Researcher: The target is an HxlR family transcriptional regulator: MNVSEQPQHKLQPSRAARAKNPRPCSIADALSVVGEKYSLLVLREVFFGVHRFDAIAKNIGAPRDILTTRLRTLVEAGVLERTLYSDRPARYEYRATPAGQELRPVLLMLMNWGDRHLAEVPPTVWRHKCGADLDPAVTCRDCGEEVHRADLAVRFAVPDWSEQGRRDDRRV

The starting minibinder is: SQEEFDEAIDDLFALLVEKEEEVKNMTFDELKAFIIELGEEYFSGDLTEAAEELAGDMKRFLASQ

This is the structural model for those sequences.
């Protein structure tokens, strides 16, 4: 606190600082699972069918200790599961759970953004069964149209928050 | 083969992680000796260089927890 006059709003804020009540956000929750370096690249490898620790480590360039931590987090969160495939010595594979498979479209959209804005030539191109190189989009399931910001309105389920930020004097 | 050896070394690291509570308070030298002994139970060959690398990896893993 506020030792005497301190921080939850006061001490140091210093400048800066200040007690923080960050925006409640499911994206932030997702990042607690997949937001560390390499975590989404592990999923990319699993989605390519690379399931063994050594192959994943080589393909993403992760040190052994870091990959172990990422895999532990992803398994504990229910994104991946570890399964035994050999028992002398014990050897494991990592595969996406149903919840983990739901992140595949997220990776496709992230790849598309990286291809457009960061790559000179896309290093990976998916072909869709329709015959085209994949050009993924987000669509509304109710109407099928692509999602654009101008077509959206937002409602906040927590009354203290608006698009611009928290409003302390809003109570109801 | 080299591929099989590399995979087996990663398996040894995974086994070491399963023993996290047993090893978390070991010094580096104790951990290296532990890894050599553990690997001799499951593999043949000279593990001295690999054990030093794995001990370093394990210490970094433990520090990150």
């Amino acid at each position: 606190m506020n030792v005497s006059e301190q921080p939850q709003h006061k001490l140091q804020p210093s400048r800066a600082a200040r007690a923080k009540n960050p925006r409640p956000c499911s994206i932030a929750d997702a990042l607690s699972v997949v937001g560390e370096k390499y975590s989404l690249l592990v999923l990319r490898e699993v989605f390519f069918g690379v399931h063994r620790f050594d192959a994943i480590a080589k393909n993403i360039g992760a040190p052994r200790d870091i990959l172990t931590t990422r895999l532990r987090t992803l398994v504990e969160a229910g994104v991946l599961e570890r399964t035994l495939y050999s028992d002398r010595p014990a050897r494991y594979e990592y595969r996406a759970t149903p919840a983990g498979q739901e992140l595949r479209p997220v990776l496709l959209m992230l790849m598309n953004w990286g291809d457009r804005h960061l790559a000179e030539v896309p290093p990976t191109v998916w072909r869709h069964k329709c015959g085209a190189d994949l050009d993924p989009a987000v669509t509304c399931r109710d109407c099928g149209e692509e999602v654009h910001r101008a077509d959206l309105a937002v409602r906040f389920a927590v009354p203290d928050w608006s698009e611009q930020g928290r409003r302390d004097d809003r109570r109801v | 083969s080299q591929e099989e050896f590399d995979e087996a070394i990663d398996d040894l690291f995974a086994l070491l992680v399963e023993k996290e509570e047993e090893v978390k308070n070991m010094t580096f030298d104790e951990l290296k000796a532990f890894i050599i002994e553990l690997g001799e139970e499951y593999f043949s060959g000279d593990l001295t260089e690999a054990a030093e690398e794995l001990a370093g990896d394990m210490k970094r893993f433990l520090a990150s927890q």

Modeller: All structures and outcomes here are computed predictions, untested by experiment.

Researcher: Binder Asp10 touches target Phe53 and the like-charged Asp54, and forms a salt bridge with Arg64. What does Asp10→Ser do?

Modeller: It brings a large predicted gain and becomes the incumbent, the design that subsequent mutants build on and are compared with. Ser10 hydrogen-bonds to target Asp54, and binder Asp6 gains a salt bridge to target Lys58. Replacing repulsion with a hydrogen bond may help in this sequence context.

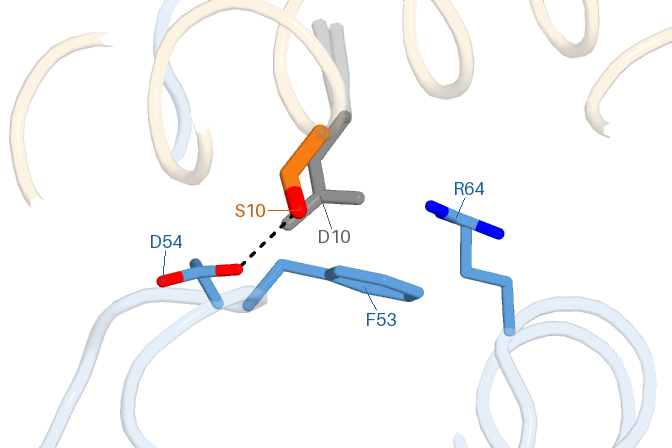
Asp10→Ser is shown with the old side chain gray, the new one orange, and target Phe53, Asp54 and Arg64 blue. Throughout, dashed lines are the polar contacts of just the one model drawn; some don't hold up in repeat predictions, and the text doesn't count them.

Researcher: Binder Leu15 has no stable contact with the target. What about Leu15→Glu?

Modeller: The predicted effect is negative. Glutamate makes no stable contact either, so the interface offers no explanation.

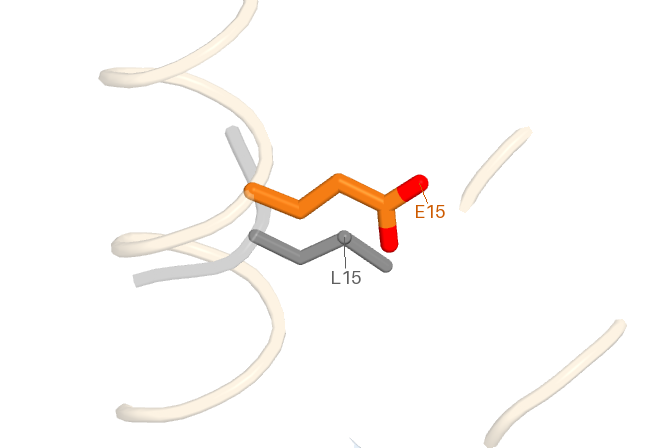
Leu15→Glu has no target residue near enough to draw.

Researcher: And Phe13→Leu + Glu18→Gln? Binder Phe13 rests on target Arg64, while binder Glu18 pairs with target Arg82 and hydrogen-bonds to Tyr92.

Modeller: The calculation strongly disfavors this mutant. It cannot be placed reliably on the target, and neither substitution can be blamed alone.

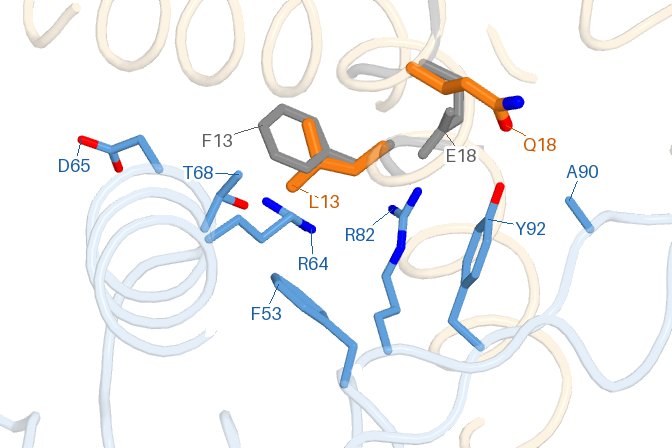
Phe13→Leu + Glu18→Gln is overlaid on the earlier pose, near target Arg64, Arg82 and Tyr92.

Researcher: Binder Glu20 forms a salt bridge with target Arg72. How does Glu20→Asp fare?

Modeller: It is expected to be a much weaker binder. The bridge survives, though binder Ser64 loses a hydrogen bond to target Thr69. The shorter acid may shift the binder, but the contacts hardly account for so large a loss.

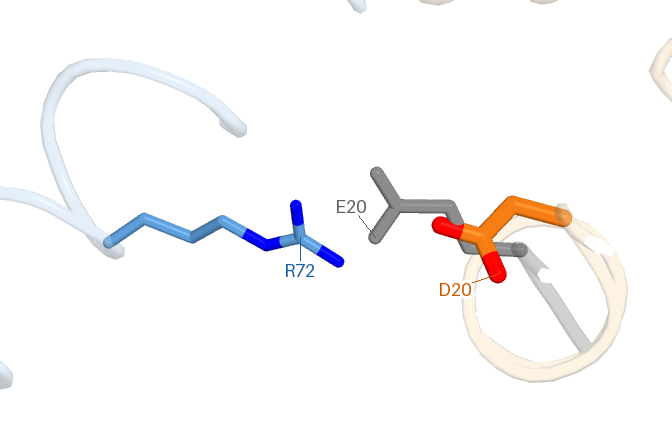
Glu20→Asp appears beside target Arg72.

Researcher: What about Ala14→Leu + Asn25→Gly, in the binder's first helix and a loop? Neither original residue touches the target consistently.

Modeller: The pair is superior by the score and becomes the incumbent. Leu14 lies against target Phe53, and binder Ser10 now touches that ring and hydrogen-bonds to target Arg64. Gly25 has no stable contact. Covering the ring plausibly helps, although the two substitutions are not separated.

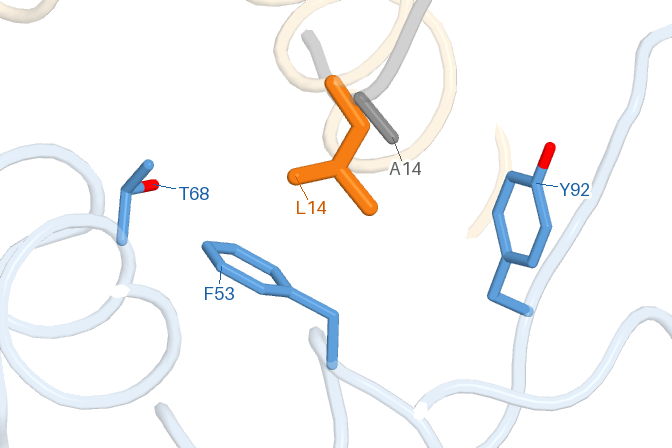
Ala14→Leu is shown with target Phe53, Thr68 and Tyr92.

Researcher: Binder Ile9 only grazes target Arg64. What happens with Ile9→Tyr?

Modeller: There is a large predicted loss. Tyrosine presses on target Arg64, but binder Glu53 and Leu54 lose that arginine, and binder Glu7 loses its bridge to target Arg52. The ring seems to displace better partners.

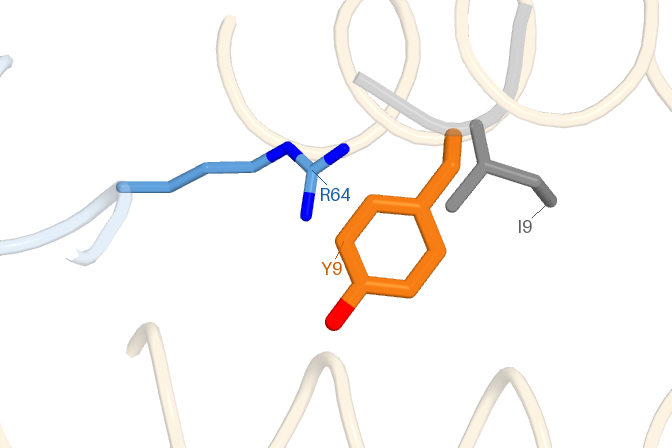
Ile9→Tyr appears beside target Arg64.

Researcher: Binder Asp11 lies against target Arg91 in a salt bridge. How does Asp11→Tyr compare?

Modeller: It is far inferior by the score. Tyrosine contacts target Pro89 and Arg91, but the bridge disappears, as do those from binder Asp6 and Glu7 to target Lys58 and Arg52. Packing apparently cannot replace charge pairing on this basic patch.

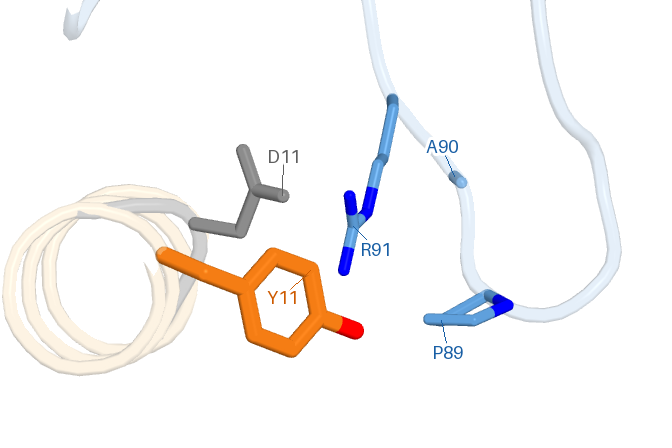
Asp11→Tyr is shown with target Pro89, Ala90 and Arg91.

Researcher: What about Phe13→Gln, replacing the binder ring that rests on target Arg64?

Modeller: The calculation disfavors it. Glutamine touches target Phe53 and hydrogen-bonds to Thr68 and Tyr94, and further contacts appear elsewhere. However, binder Ser10 loses its hydrogen bonds to target Asp54 and Arg64. The additions probably fail to compensate for those bonds and the ring's packing.

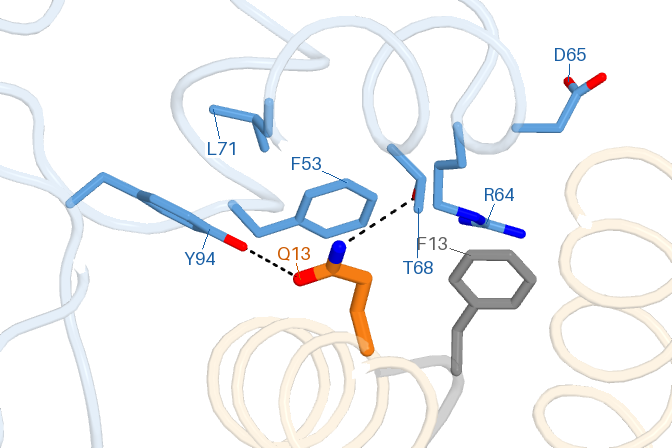
Phe13→Gln sits among target Phe53, Arg64, Thr68 and Tyr94.

Researcher: On the binder's third helix, Arg60 forms a salt bridge with target Asp65. What does Arg60→Asp do?

Modeller: It is expected to be a weaker binder. Asp60 still sits against target Asp65, so attraction presumably turns into repulsion.

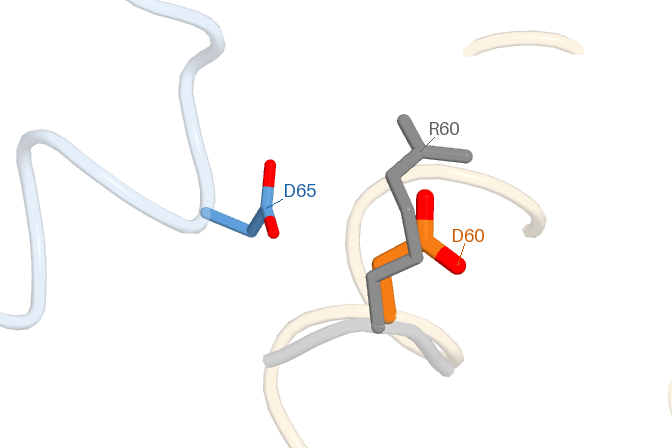
Arg60→Asp appears beside target Asp65.

Researcher: Binder Glu7 pairs with target Arg52 and touches Asp54. How about Glu7→His?

Modeller: The predicted effect is strongly negative. Histidine hydrogen-bonds to target Asp54, but the Arg52 bridge goes, along with binder Asp6's bridge to target Lys58. A largely neutral ring is probably a poor replacement for the acid.

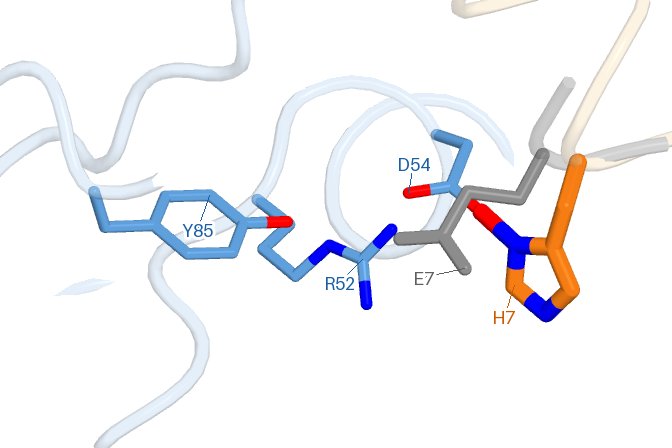
Glu7→His is shown with target Arg52, Asp54 and Tyr85.

Researcher: Binder Leu14 and Val17 rest on target Phe53 and Thr68, respectively. What comes of Leu14→Tyr + Val17→Met?

Modeller: A large predicted loss, with no dependable binding arrangement. Two bigger side chains may crowd the interface, but their individual effects are unknown.

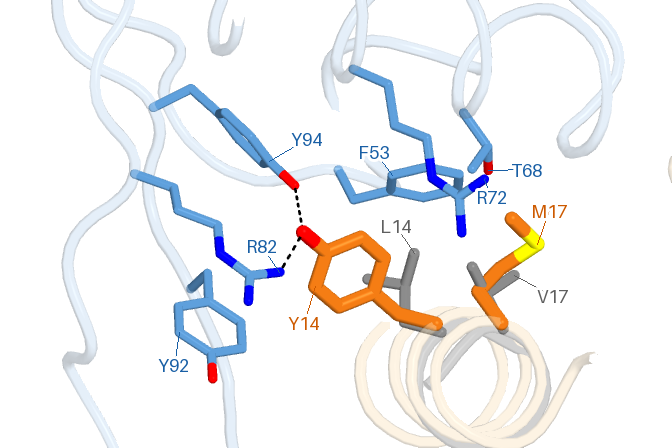
Leu14→Tyr + Val17→Met appears near target Phe53, Thr68 and Tyr92.

Researcher: Returning to binder Glu7, which contacts target Arg52 and Asp54, what does Glu7→Ile give?

Modeller: That mutant is inferior by the score. Isoleucine only brushes target Arg52, Asp54 and Arg91, and binder Asp6 again loses target Lys58. Both replacements point to the value of negative charge here.

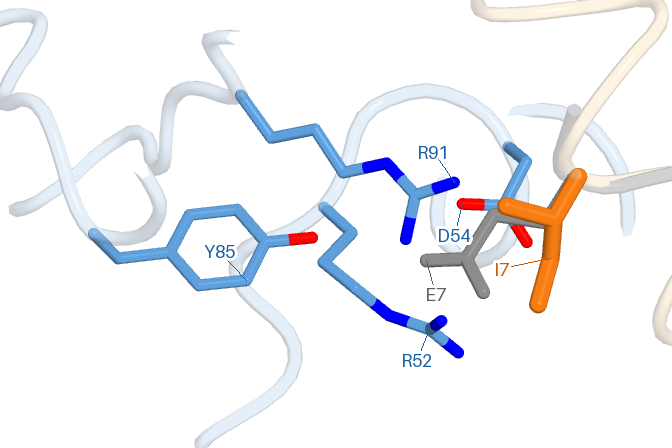
Glu7→Ile is shown with target Arg52, Asp54, Tyr85 and Arg91.

Researcher: And Asp6→Glu + Phe61→Ile? Binder Asp6 pairs with target Lys58, while binder Phe61 covers target Asp65, Thr68 and Arg72.

Modeller: It is expected to be a much weaker binder. Glu6 finds no steady partner, Ile61 keeps target Asp65 and Thr68 but misses Arg72, and binder Gln65 loses its hydrogen bond to that arginine. Either substitution could be responsible.

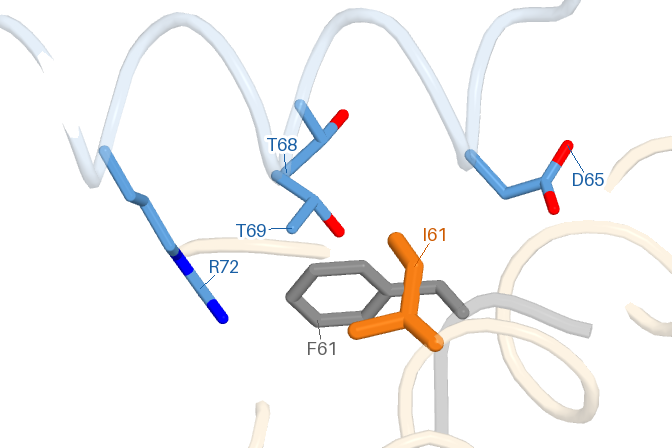
Phe61→Ile is shown with target Asp65, Thr68, Thr69 and Arg72.

Researcher: Binder Ser10 now touches target Phe53 and hydrogen-bonds to Asp54 and Arg64. What does the reversal, Ser10→Asp, do?

Modeller: The predicted effect is about neutral, so the incumbent keeps serine. Asp10 regains its bridge to target Arg64, while binder Asp6 loses target Lys58 and binder Glu7 approaches the like-charged target Asp54. Serine's earlier advantage seems to depend on the background, which now includes Leu14 and Gly25.

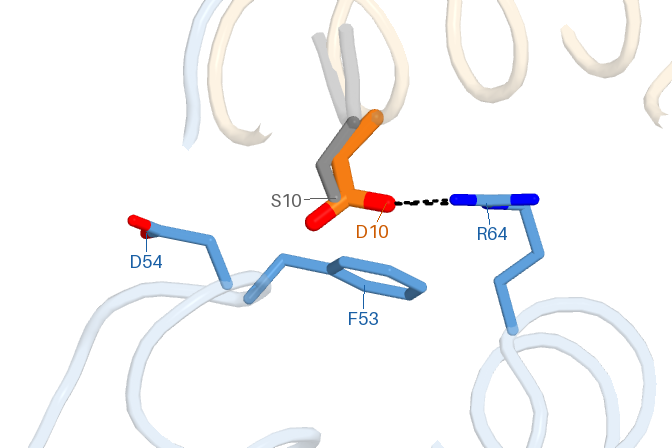
Ser10→Asp appears with target Phe53, Asp54 and Arg64.

Researcher: Binder Leu14 touches target Phe53, and binder Glu20 pairs with target Arg72. How does Leu14→Tyr + Glu20→Lys fare?

Modeller: It is strongly disfavored by the calculation, and its placement is uncertain. Lysine may repel the arginine, and both mutants containing Tyr14 lack a reliable pose, but neither substitution is examined alone.

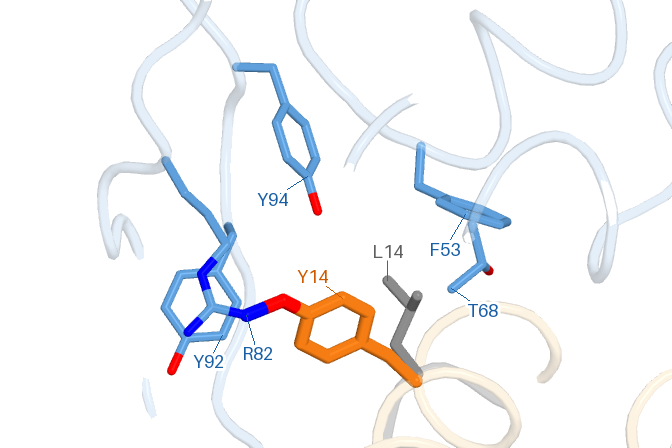
Leu14→Tyr is shown near target Phe53, Tyr92 and Tyr94.

Researcher: What about Leu14→Glu + Glu18→Asn? Binder Leu14 meets target Phe53, and binder Glu18 bridges to target Arg82.

Modeller: The predicted effect is positive, making this the incumbent. Glu14 lies against target Phe53 and Tyr92 and hydrogen-bonds to Tyr94. Asn18 hydrogen-bonds to target Arg82 and Tyr92, and binder Leu15 now reaches target Ala90. Together they may suit a patch offering both rings for packing and hydroxyls for bonding.

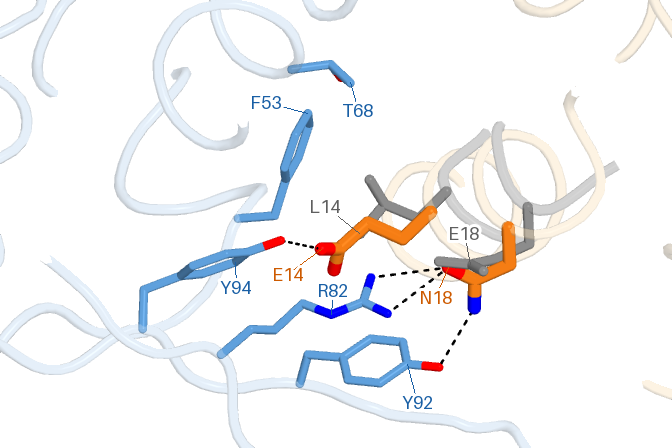
Leu14→Glu + Glu18→Asn sits among target Phe53, Arg82, Tyr92 and Tyr94.

Researcher: Binder Asn18 hydrogen-bonds to target Arg82 and Tyr92, and binder Leu54 leans on target Arg64. What does Asn18→Gln + Leu54→Tyr do?

Modeller: It produces a large predicted loss. Gln18 only skims target Ala90 and Tyr92. Tyr54 still contacts target Arg64, but binder Ser10 loses its bond to that residue, and binder Asp6 loses target Lys58. The longer amide, the bulkier ring or both may disturb the fit.

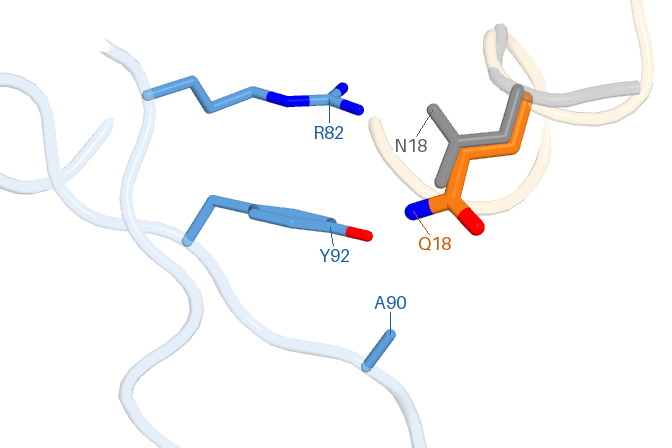
Asn18→Gln is shown with target Arg82, Ala90 and Tyr92.

Researcher: Which design is best overall?

Modeller: The one carrying Asp10→Ser + Ala14→Glu + Glu18→Asn + Asn25→Gly. It is far superior to the start by the score, with a confidently predicted interface: SQEEFDEAISDLFELLVNKEEEVKGMTFDELKAFIIELGEEYFSGDLTEAAEELAGDMKRFLASQ

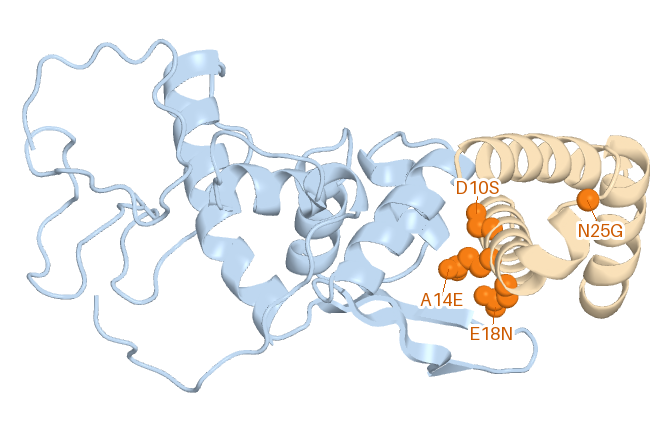
The final complex shows the target pale blue, the binder pale orange and side chains that differ from the start as orange spheres.

Researcher: What does this target want from a binder?

Modeller: The predictions favor acids that reach its basic residues: binder Asp6 to target Lys58, Glu7 and Asp11 to target Arg52, Asp11 also to target Arg91, and Glu20 to target Arg72. Target Asp65 is better matched by arginine than by an acid at binder position 60.

Target Arg64 is surrounded by binder Glu53 and Asp57, which supply charge, and Phe13 and Leu54, which supply packing. Binder Val17 and Phe61 cover target Thr68. On the target's aromatic patch, binder Glu14 and Asn18 are favored as a pair. Serine suits binder position 10, though aspartate does about as well in one background.

The predictions argue against removing the acids at binder positions 7 and 11, shortening Glu20, swapping Phe13 for glutamine or putting tyrosine at position 9. A new contact tends not to help when it comes at the expense of established salt bridges and hydrogen bonds.